Nanobody variants against a bacterial transposon-transfer assisting protein

The target is a bacterial transposon-transfer assisting protein, with this sequence: MSRFTVEETNLMCIYNVGSRTDLLSELSAMQKHLQSDETELLDLTKSVIDKLTDMNDTEFESISDELIGDFELIE

The binder starts as this nanobody, with each chain numbered sequentially as shown: QLQLVESGGGLVQAGGSMRLSCAASGFISSYIMGWHRQAPGKQRELVAKIFVTVTDYDDSVKGRFTISRDNTKNTVYLQMNSLKVEDTAVYYCAAKDVLSPSGEAYWGQGTQVTVSS

Computed backbone of the complex, before any changes:
């Protein structure tokens, strides 16, 4: 069963650069640019960061194929 | 339903600059925003996209075009420098909500950019 929702997977696809630690770094940097009234995106980002923090690199590699797709505007 | 209206197109000499604007009818903070273009006889192609801190550009415009956004104005811009005749196209603004990944993208009606030699 996927540990992540569809929305969470989508966010990870946008910021994924190959490794769990790099993805965590990218998401943490992005989080700092969000305004306090962007509550849904803040909640989504926090959820992804917490889940990535609680997993190890081996667990991340098991889902890495789900994260390879390009994010697209027209899909 | 998000509505998008492009502006800023027109006629420009090769080597010149132009800035396109895309005004959105609502908040765009959770959206991937982008510019596509369609030249006569060609398929529509992605030019640039932006989400919060991530930008991406087609190789043909990298270094010449810059996408930016102002969430307080719900507006996205495309700054086009060093324009070439090959950049002649109708430019479309597009948006897709990151919070609704199975949802449809929204499109503007387009603005014509014509680069003369």
């Amino acid at each position: 069963m996927s540990r992540f929702t569809v929305e969470e997977t989508n966010l990870m696809c946008i910021y994924n650069v190959g490794s769990r630690t790099d993805l965590l770094s990218e998401l943490s940097a992005m989080q700092k640019h969000l305004q306090s009234d962007e509550t849904e995106l803040l909640d989504l980002t926090k959820s992804v960061i917490d889940k990535l923090t609680d997993m190890n690199d081996t667990e991340f590699e098991s889902i890495s194929d789900e994260l390879i797709g390009d994010f697209e505007l027209i899909e | 339903q998000l509505q998008l209206v492009e502006s800023g197109g027109g006629l420009v000499q090769a080597g010149g600059s132009m800035r396109l604007s895309c005004a959105a009818s609502g908040f765009i903070s959770s959206y991937i925003m982008g510019w596509h273009r369609q030249a006569p006889g060609k398929q529509r192609e992605l030019v640039a996209k932006i989400f919060v801190t991530v930008t991406d550009y087609d190789d043909s415009v990298k270094g010449r075009f810059t996408i930016s956004r102002d969430n307080t104005k719900n507006t996205v811009y495309l700054q086009m420098n060093s324009l070439k005749v090959e950049d002649t196209a109708v430019y479309y603004c597009a948006a897709k909500d990151v919070l609704s990944p199975s949802g449809e993208a929204y499109w503007g009606q387009g603005t014509q950019v014509t680069v003369s030699s």

Every structure and every effect on binding described here is a computational prediction, and none has been measured.

1. Q: Could F51G/K96A cost the binder some of its grip on the target?

A: Yes, the predicted grip loosens sharply. In the starting binder, Phe51 in CDR2 nestles among the target's Leu11, Ile14, Tyr15 and Leu41, while Lys96 in CDR3 rests on target Leu73. The variant cannot be placed reliably, plausibly because so much nonpolar surface is gone, though neither substitution can be blamed alone. The starting design remains the baseline, the best design so far.

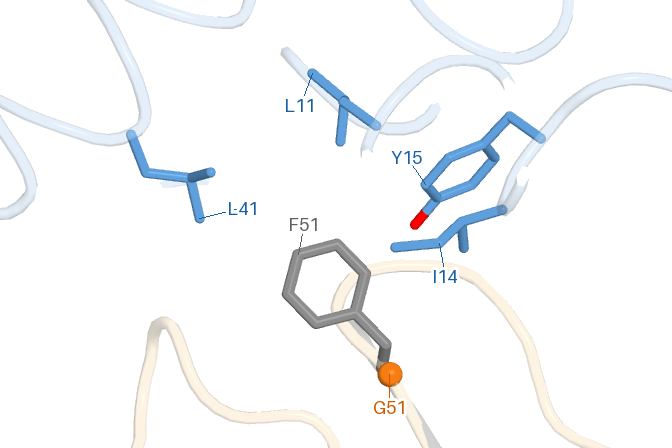
F51G laid onto the baseline's pose, with the old side chain in gray, the new residue in orange and target Leu11, Ile14, Tyr15 and Leu41 in blue. Here and below, any dashes link polar atoms that lie close in one sampled model; the discussion ignores those that don't recur across predictions.

2. Q: Does S29Q/F51M/L99Y favour binding or disfavour it?

A: It strongly disfavours predicted binding. Binder Ser29 in CDR1 normally hydrogen-bonds to target Glu38, and binder Leu99 in CDR3 lies against target Glu40 and Leu44. Both grow larger while the Phe51 ring becomes a flexible chain. No dependable complex emerges to show which change matters most.

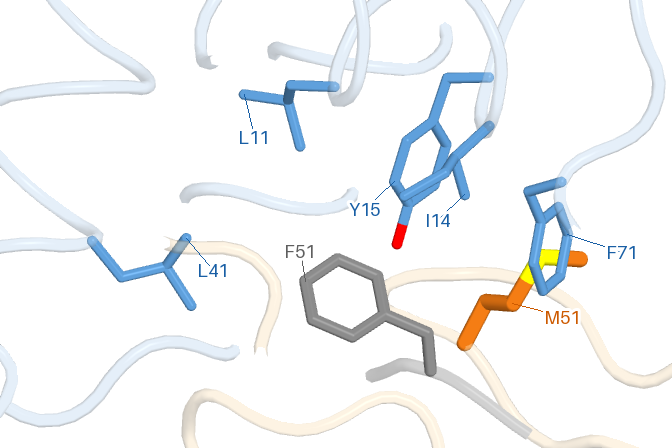
F51M laid onto the baseline's pose, among target Leu11, Ile14, Tyr15, Leu41 and Phe71.

3. Q: Is the S29R/A95M/K96Y variant a weaker or stronger partner for the target?

A: Weaker, by prediction. Binder Arg29 trades serine's hydrogen bond for a salt bridge with target Glu38 and also reaches target Gln35. In CDR3, Tyr96 still meets target Leu73, while Met95 finds no lasting contact. The binder's framework Trp107 leaves target Ile74, and the new charge pair apparently cannot offset the combined cost.

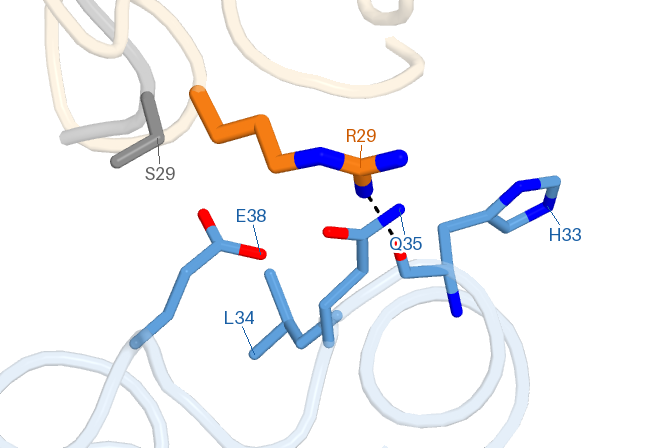
S29R beside target His33, Leu34, Gln35 and Glu38.

4. Q: Suppose K49V/F51T/L99F is introduced. What happens to binding?

A: Predicted binding decreases greatly. In CDR2, valine cannot supply the hydrogen bond that Lys49 gives the backbone of target Phe71, and threonine offers much less hydrophobic bulk than Phe51. Binder Leu99, next to target Glu40 and Leu44, becomes aromatic. With no trustworthy bound structure, any of these could be responsible.

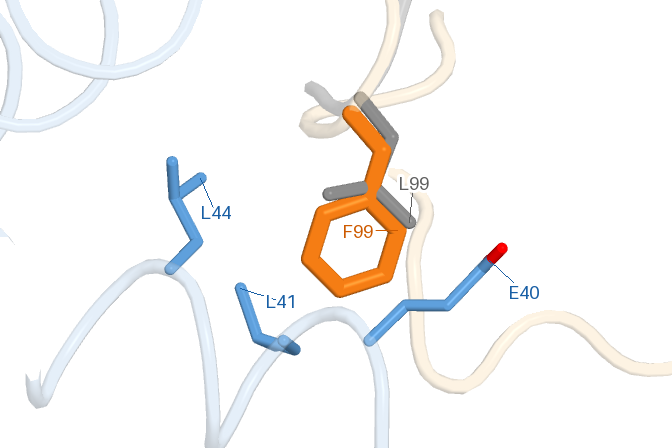
L99F laid onto the baseline's pose, near target Glu40, Leu41 and Leu44.

5. Q: Could T53P loosen the binder's grip?

A: Yes, the modelled grip loosens. Thr53 in CDR2 hydrogen-bonds to target Tyr15 and leans on target His33. Proline keeps the latter contact and adds target Met30, but it has no hydroxyl and restricts the backbone. The hydrogen bond seems to be worth more than the extra packing.

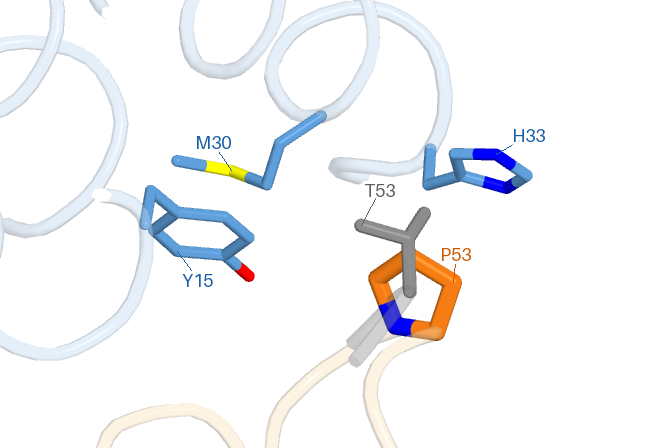
T53P with target Tyr15, Met30 and His33.

6. Q: Does T53G/K96I/A105I favour binding or disfavour it?

A: It disfavours binding in the prediction. Binder Gly53 gives up target Tyr15 and His33. In CDR3, Ile96 meets target Phe71 instead of Leu73, and Ile105 settles against target Asp70 and Phe71. The whole binder shifts and its Ser29 loses target Glu38, so the individual effects are hard to separate.

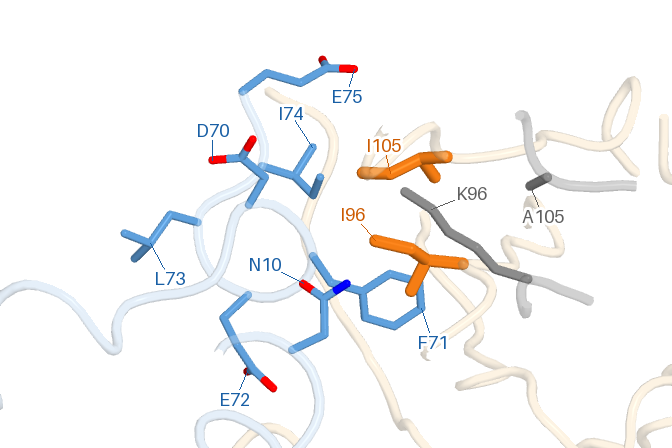
K96I/A105I beside target Asn10 and the stretch from Asp70 to Glu75.

7. Q: Is the S29K/V52A variant a weaker or stronger partner?

A: Much weaker, as computed. Alanine shortens Val52 in CDR2, which covers the target's hydrophobic Met30 and Leu34, and a long lysine replaces the serine bonded to target Glu38. Opposite charges might suggest a good match there, but the variant finds no convincing position on the target.

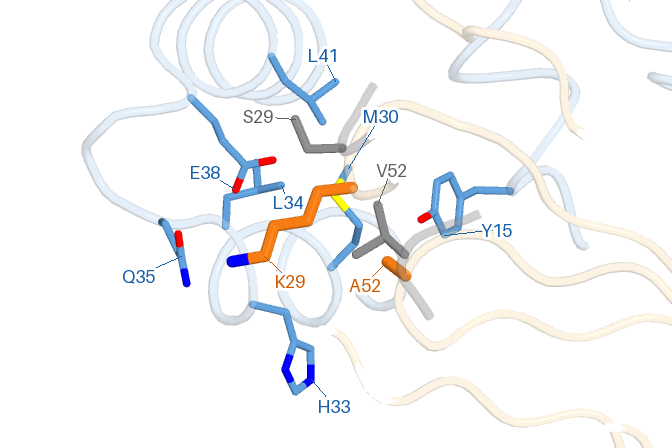
S29K/V52A with target residues including Met30, Leu34 and Glu38.

8. Q: What happens to binding if P101T is introduced?

A: Predicted binding increases. Thr101 in CDR3 touches target Val6 and Glu7 just as proline does, but contacts change elsewhere. Binder Ala94 gains target Leu73, and binder Lys96 moves from that leucine to target Phe71, hydrogen-bonding to the backbone of Glu72. Binder His36 loses target Ile74, and binder Lys49 its bond to target Phe71. Removing proline's constraint may let CDR3 settle more comfortably. This variant becomes the baseline.

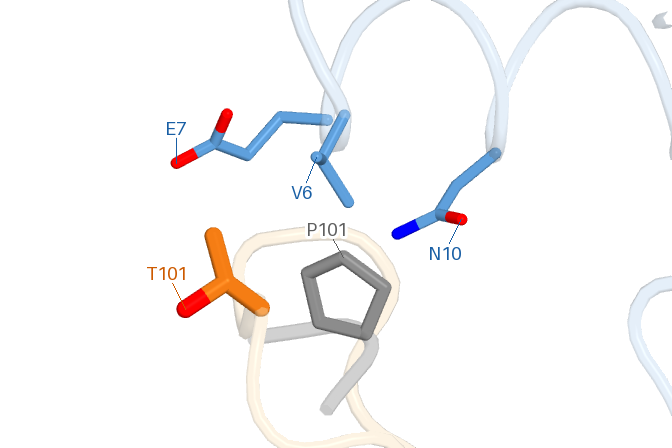
P101T next to target Val6, Glu7 and Asn10.

9. Q: Could F51L cost the binder some of its grip?

A: Yes, a great deal of its predicted grip. Leucine keeps target Ile14 and Tyr15, including the backbone hydrogen bond to the tyrosine, but no longer reaches target Leu11 or Leu41. Binder Thr53 also loses its bond to Tyr15. This pocket between helices appears to need the ring's reach as well as its hydrophobicity.

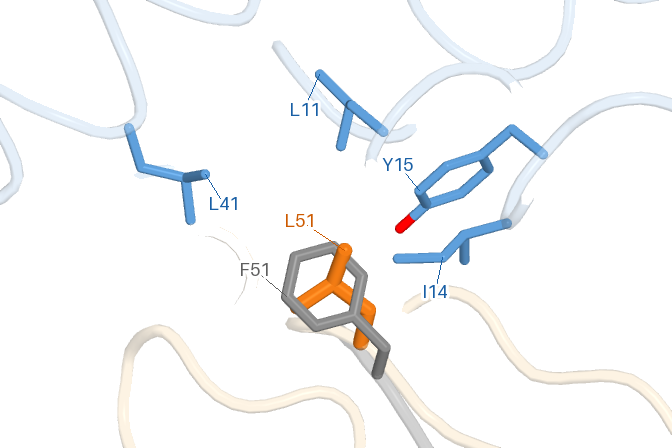
F51L among target Leu11, Ile14, Tyr15 and Leu41.

10. Q: Does I32L/K96A/S102T favour binding or disfavour it?

A: It favours modelled binding. Leu32 in CDR1 sits on target Phe71 and Leu73, as isoleucine does. In CDR3, Ala96 keeps target Phe71 but drops the bond to Glu72, and position 102 has no stable contact either way. The contacts do not explain the gain. All three substitutions pass into the baseline.

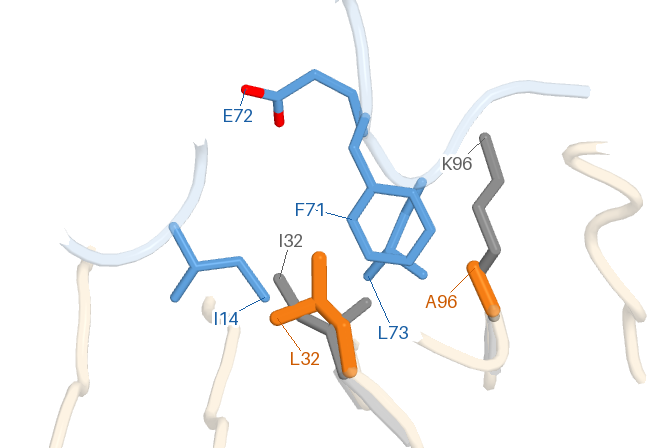
I32L/K96A with target Ile14, Phe71, Glu72 and Leu73.

11. Q: Is the F51I variant a weaker or stronger partner for the target?

A: Far weaker, the prediction suggests. Like leucine, isoleucine holds target Ile14 and Tyr15 but falls short of Leu11 and Leu41. Binder Val98 also comes away from target Phe71. Two differently branched side chains share the same deficit, which points to the size and flat shape of phenylalanine.

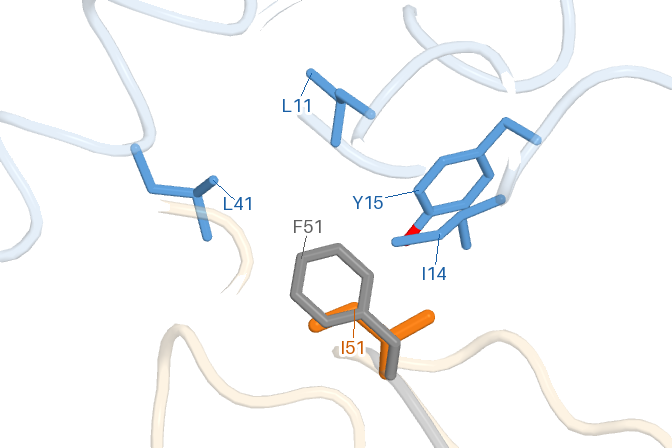
F51I among target Leu11, Ile14, Tyr15 and Leu41.

12. Q: Suppose L99K/S100M goes in. What happens to binding?

A: Computed binding drops steeply. In CDR3, Lys99 stays beside target Glu40 without forming a salt bridge and loses the nonpolar target Leu44. Met100 only grazes target Glu7 and Asn10, giving up Ser100's backbone hydrogen bond to the latter. Binder Thr101 lifts off target Val6 and Glu7. This part of the loop seems unseated, despite a new backbone bond between binder Gly103 and target Ile74.

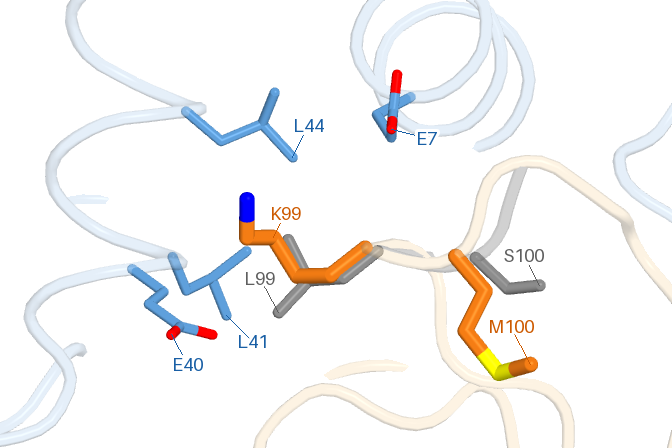
L99K/S100M near target Glu7, Glu40, Leu41 and Leu44.

13. Q: Could L32V/V52F/V98R weaken the binder's grip?

A: Yes, the expected grip loosens severely. Val98 in CDR3 lies against target Leu11 and Phe71, a nonpolar setting that probably suits arginine poorly. The binder also loses bulk at position 32, beside target Phe71 and Leu73, and gains it at 52, beside target Met30 and Leu34. The variant's placement is too uncertain to apportion the damage.

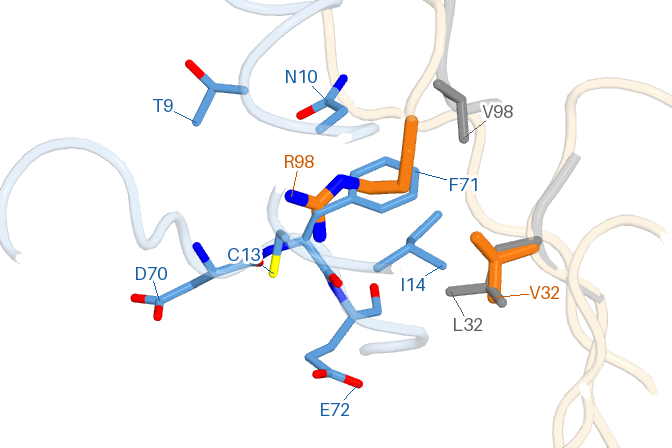
V98R/L32V laid onto the baseline's pose, with target residues including Asn10, Ile14 and Phe71.

14. Q: Does M33Y/T53Q favour binding or disfavour it?

A: It disfavours predicted binding. Position 33 in CDR1 only brushes target Leu73 with either residue. Binder Gln53 keeps target Met30 and His33 but loses the hydrogen bond to Tyr15. Binder Phe51 gains target Met30 while losing both its packing and its backbone bond with that tyrosine. A poorer hold on target Tyr15 is the likely cost.

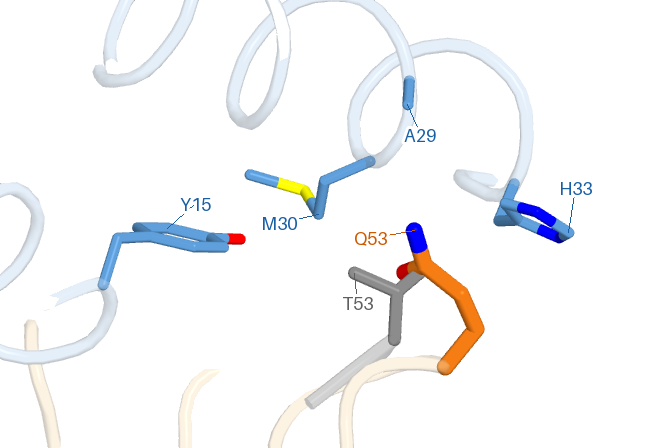
T53Q with target Tyr15, Ala29, Met30 and His33.

15. Q: Is the T102S variant a weaker or stronger partner?

A: Apparently neither, as modelled. Neither residue makes lasting contact from this CDR3 position, so the methyl group seems dispensable. That suggests the gain in variant 10 comes from I32L, K96A or both. The baseline keeps Thr102.

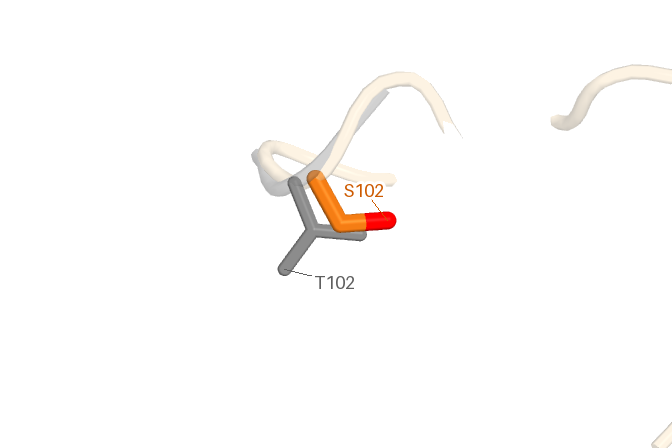
T102S, with no target residue near enough to be drawn.

16. Q: What happens to binding if K49D/V54W/V98I is introduced?

A: Predicted binding decreases. Binder Trp54 in CDR2 extends from target Tyr15 to Ile14 and Val17, adding a backbone bond to the tyrosine, and binder Ile98 adds target Leu41 to valine's contacts. However, the baseline's Lys49 forms a salt bridge with target Glu72, which aspartate removes. Reversing the charge near this acidic loop may outweigh the added packing, though the bulkier residues could also contribute.

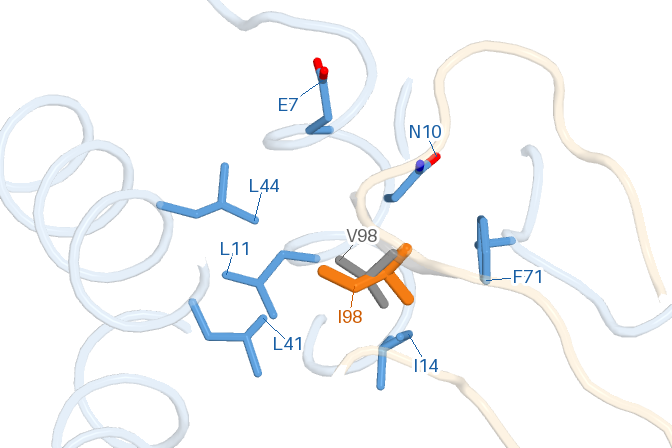
V98I with target residues including Asn10, Leu11, Leu41 and Phe71.

17. Q: Could F51M/T101W cost the binder some of its grip?

A: Yes, the computed grip loosens drastically, and no reliable bound arrangement remains. Methionine may underfill the space among target Leu11, Ile14, Tyr15 and Leu41, as leucine and isoleucine seem to. Tryptophan may also be too large for the CDR3 position beside target Val6 and Glu7.

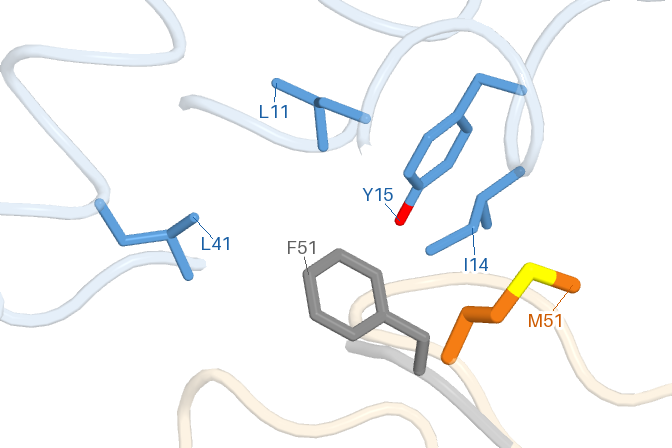
F51M laid onto the baseline's pose, among target Leu11, Ile14, Tyr15 and Leu41.

18. Q: Does A96K/A105I favour binding or disfavour it?

A: It favours predicted binding. In CDR3, the restored Lys96 keeps target Phe71 and regains its hydrogen bond to the backbone of Glu72. Where binder Ala105 scarcely reaches target Ile74, isoleucine lies along Leu73, Ile74 and Glu75. Either change could strengthen the hold on this loop, and variant 6 shows that A105I does not guarantee a gain in other company. Both enter the baseline.

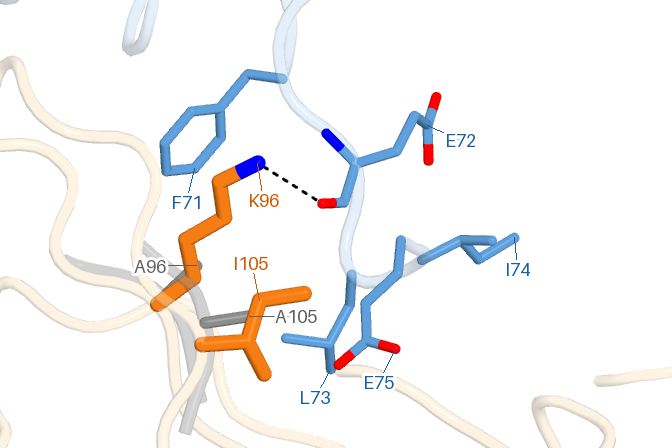
A96K/A105I along the target stretch from Phe71 to Glu75.

19. Q: Is the S29A/T53F/L99H variant a weaker or stronger partner?

A: Weaker, by prediction. Binder Ala29 cannot keep the hydrogen bond to target Glu38, and binder Phe53 exchanges the bond to target Tyr15 for wider packing on target Ala29, Met30 and His33. Binder His99 retains target Glu40 and Leu44 and hydrogen-bonds to Glu7, which binder Thr101 releases. The two lost hydroxyls plausibly outweigh the new contacts, and the baseline stands.

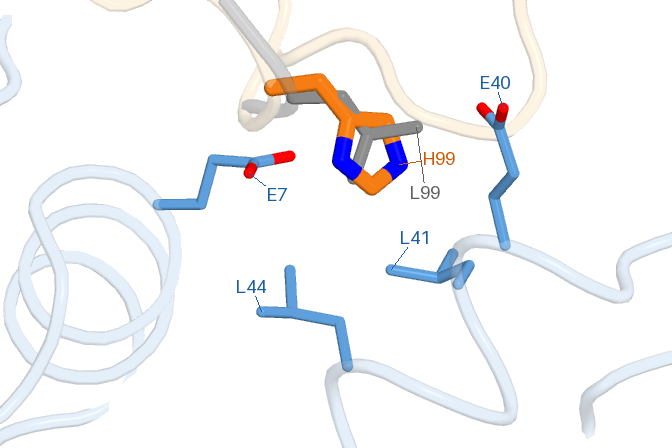
L99H with target Glu7, Glu40, Leu41 and Leu44.

The best design overall is variant 18, which differs from the start by I32L/P101T/S102T/A105I and is predicted to bind far better, with a confidently modelled interface: QLQLVESGGGLVQAGGSMRLSCAASGFISSYLMGWHRQAPGKQRELVAKIFVTVTDYDDSVKGRFTISRDNTKNTVYLQMNSLKVEDTAVYYCAAKDVLSTTGEIYWGQGTQVTVSS

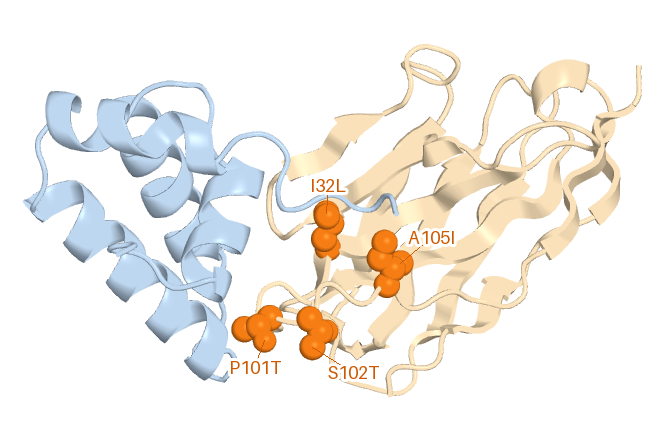
The final complex, with the target in pale blue, the binder in pale orange and side chains that differ from the start as orange spheres.

Against this target, the predictions most clearly favour phenylalanine at binder position 51, spanning target Leu11, Ile14, Tyr15 and Leu41. Beside it they favour threonine at 53 to hydrogen-bond with target Tyr15. The best design flanks that threonine with valines, at 52 against target Met30 and Leu34 and at 54 against Tyr15. On evidence from combined substitutions only, the predictions also prefer binder Ser29 at target Glu38, nonpolar Val98 at target Leu11 and Phe71, and Leu99 at target Leu44. Threonine does better than proline at binder position 101, near where the CDR3 backbone bonds to target Asn10.

The target's loop from Phe71 to Glu75 is the other main foothold. The favoured design covers it with nonpolar Leu32 and Ile105, supported by framework His36, Leu46 and Trp107. Binder Lys49 pairs with the charge of target Glu72, and binder Lys96 bonds to its backbone, although alanine is workable at 96.

The predictions argue against shrinking binder residue 51 or giving up the hydroxyl at 53 and, more tentatively, against replacing Ser29, placing an acid at 49 or adding positive charge at 98 or 99. Extra packing repeatedly fails to improve predicted binding when the polar links to target Tyr15 and Glu38 are broken.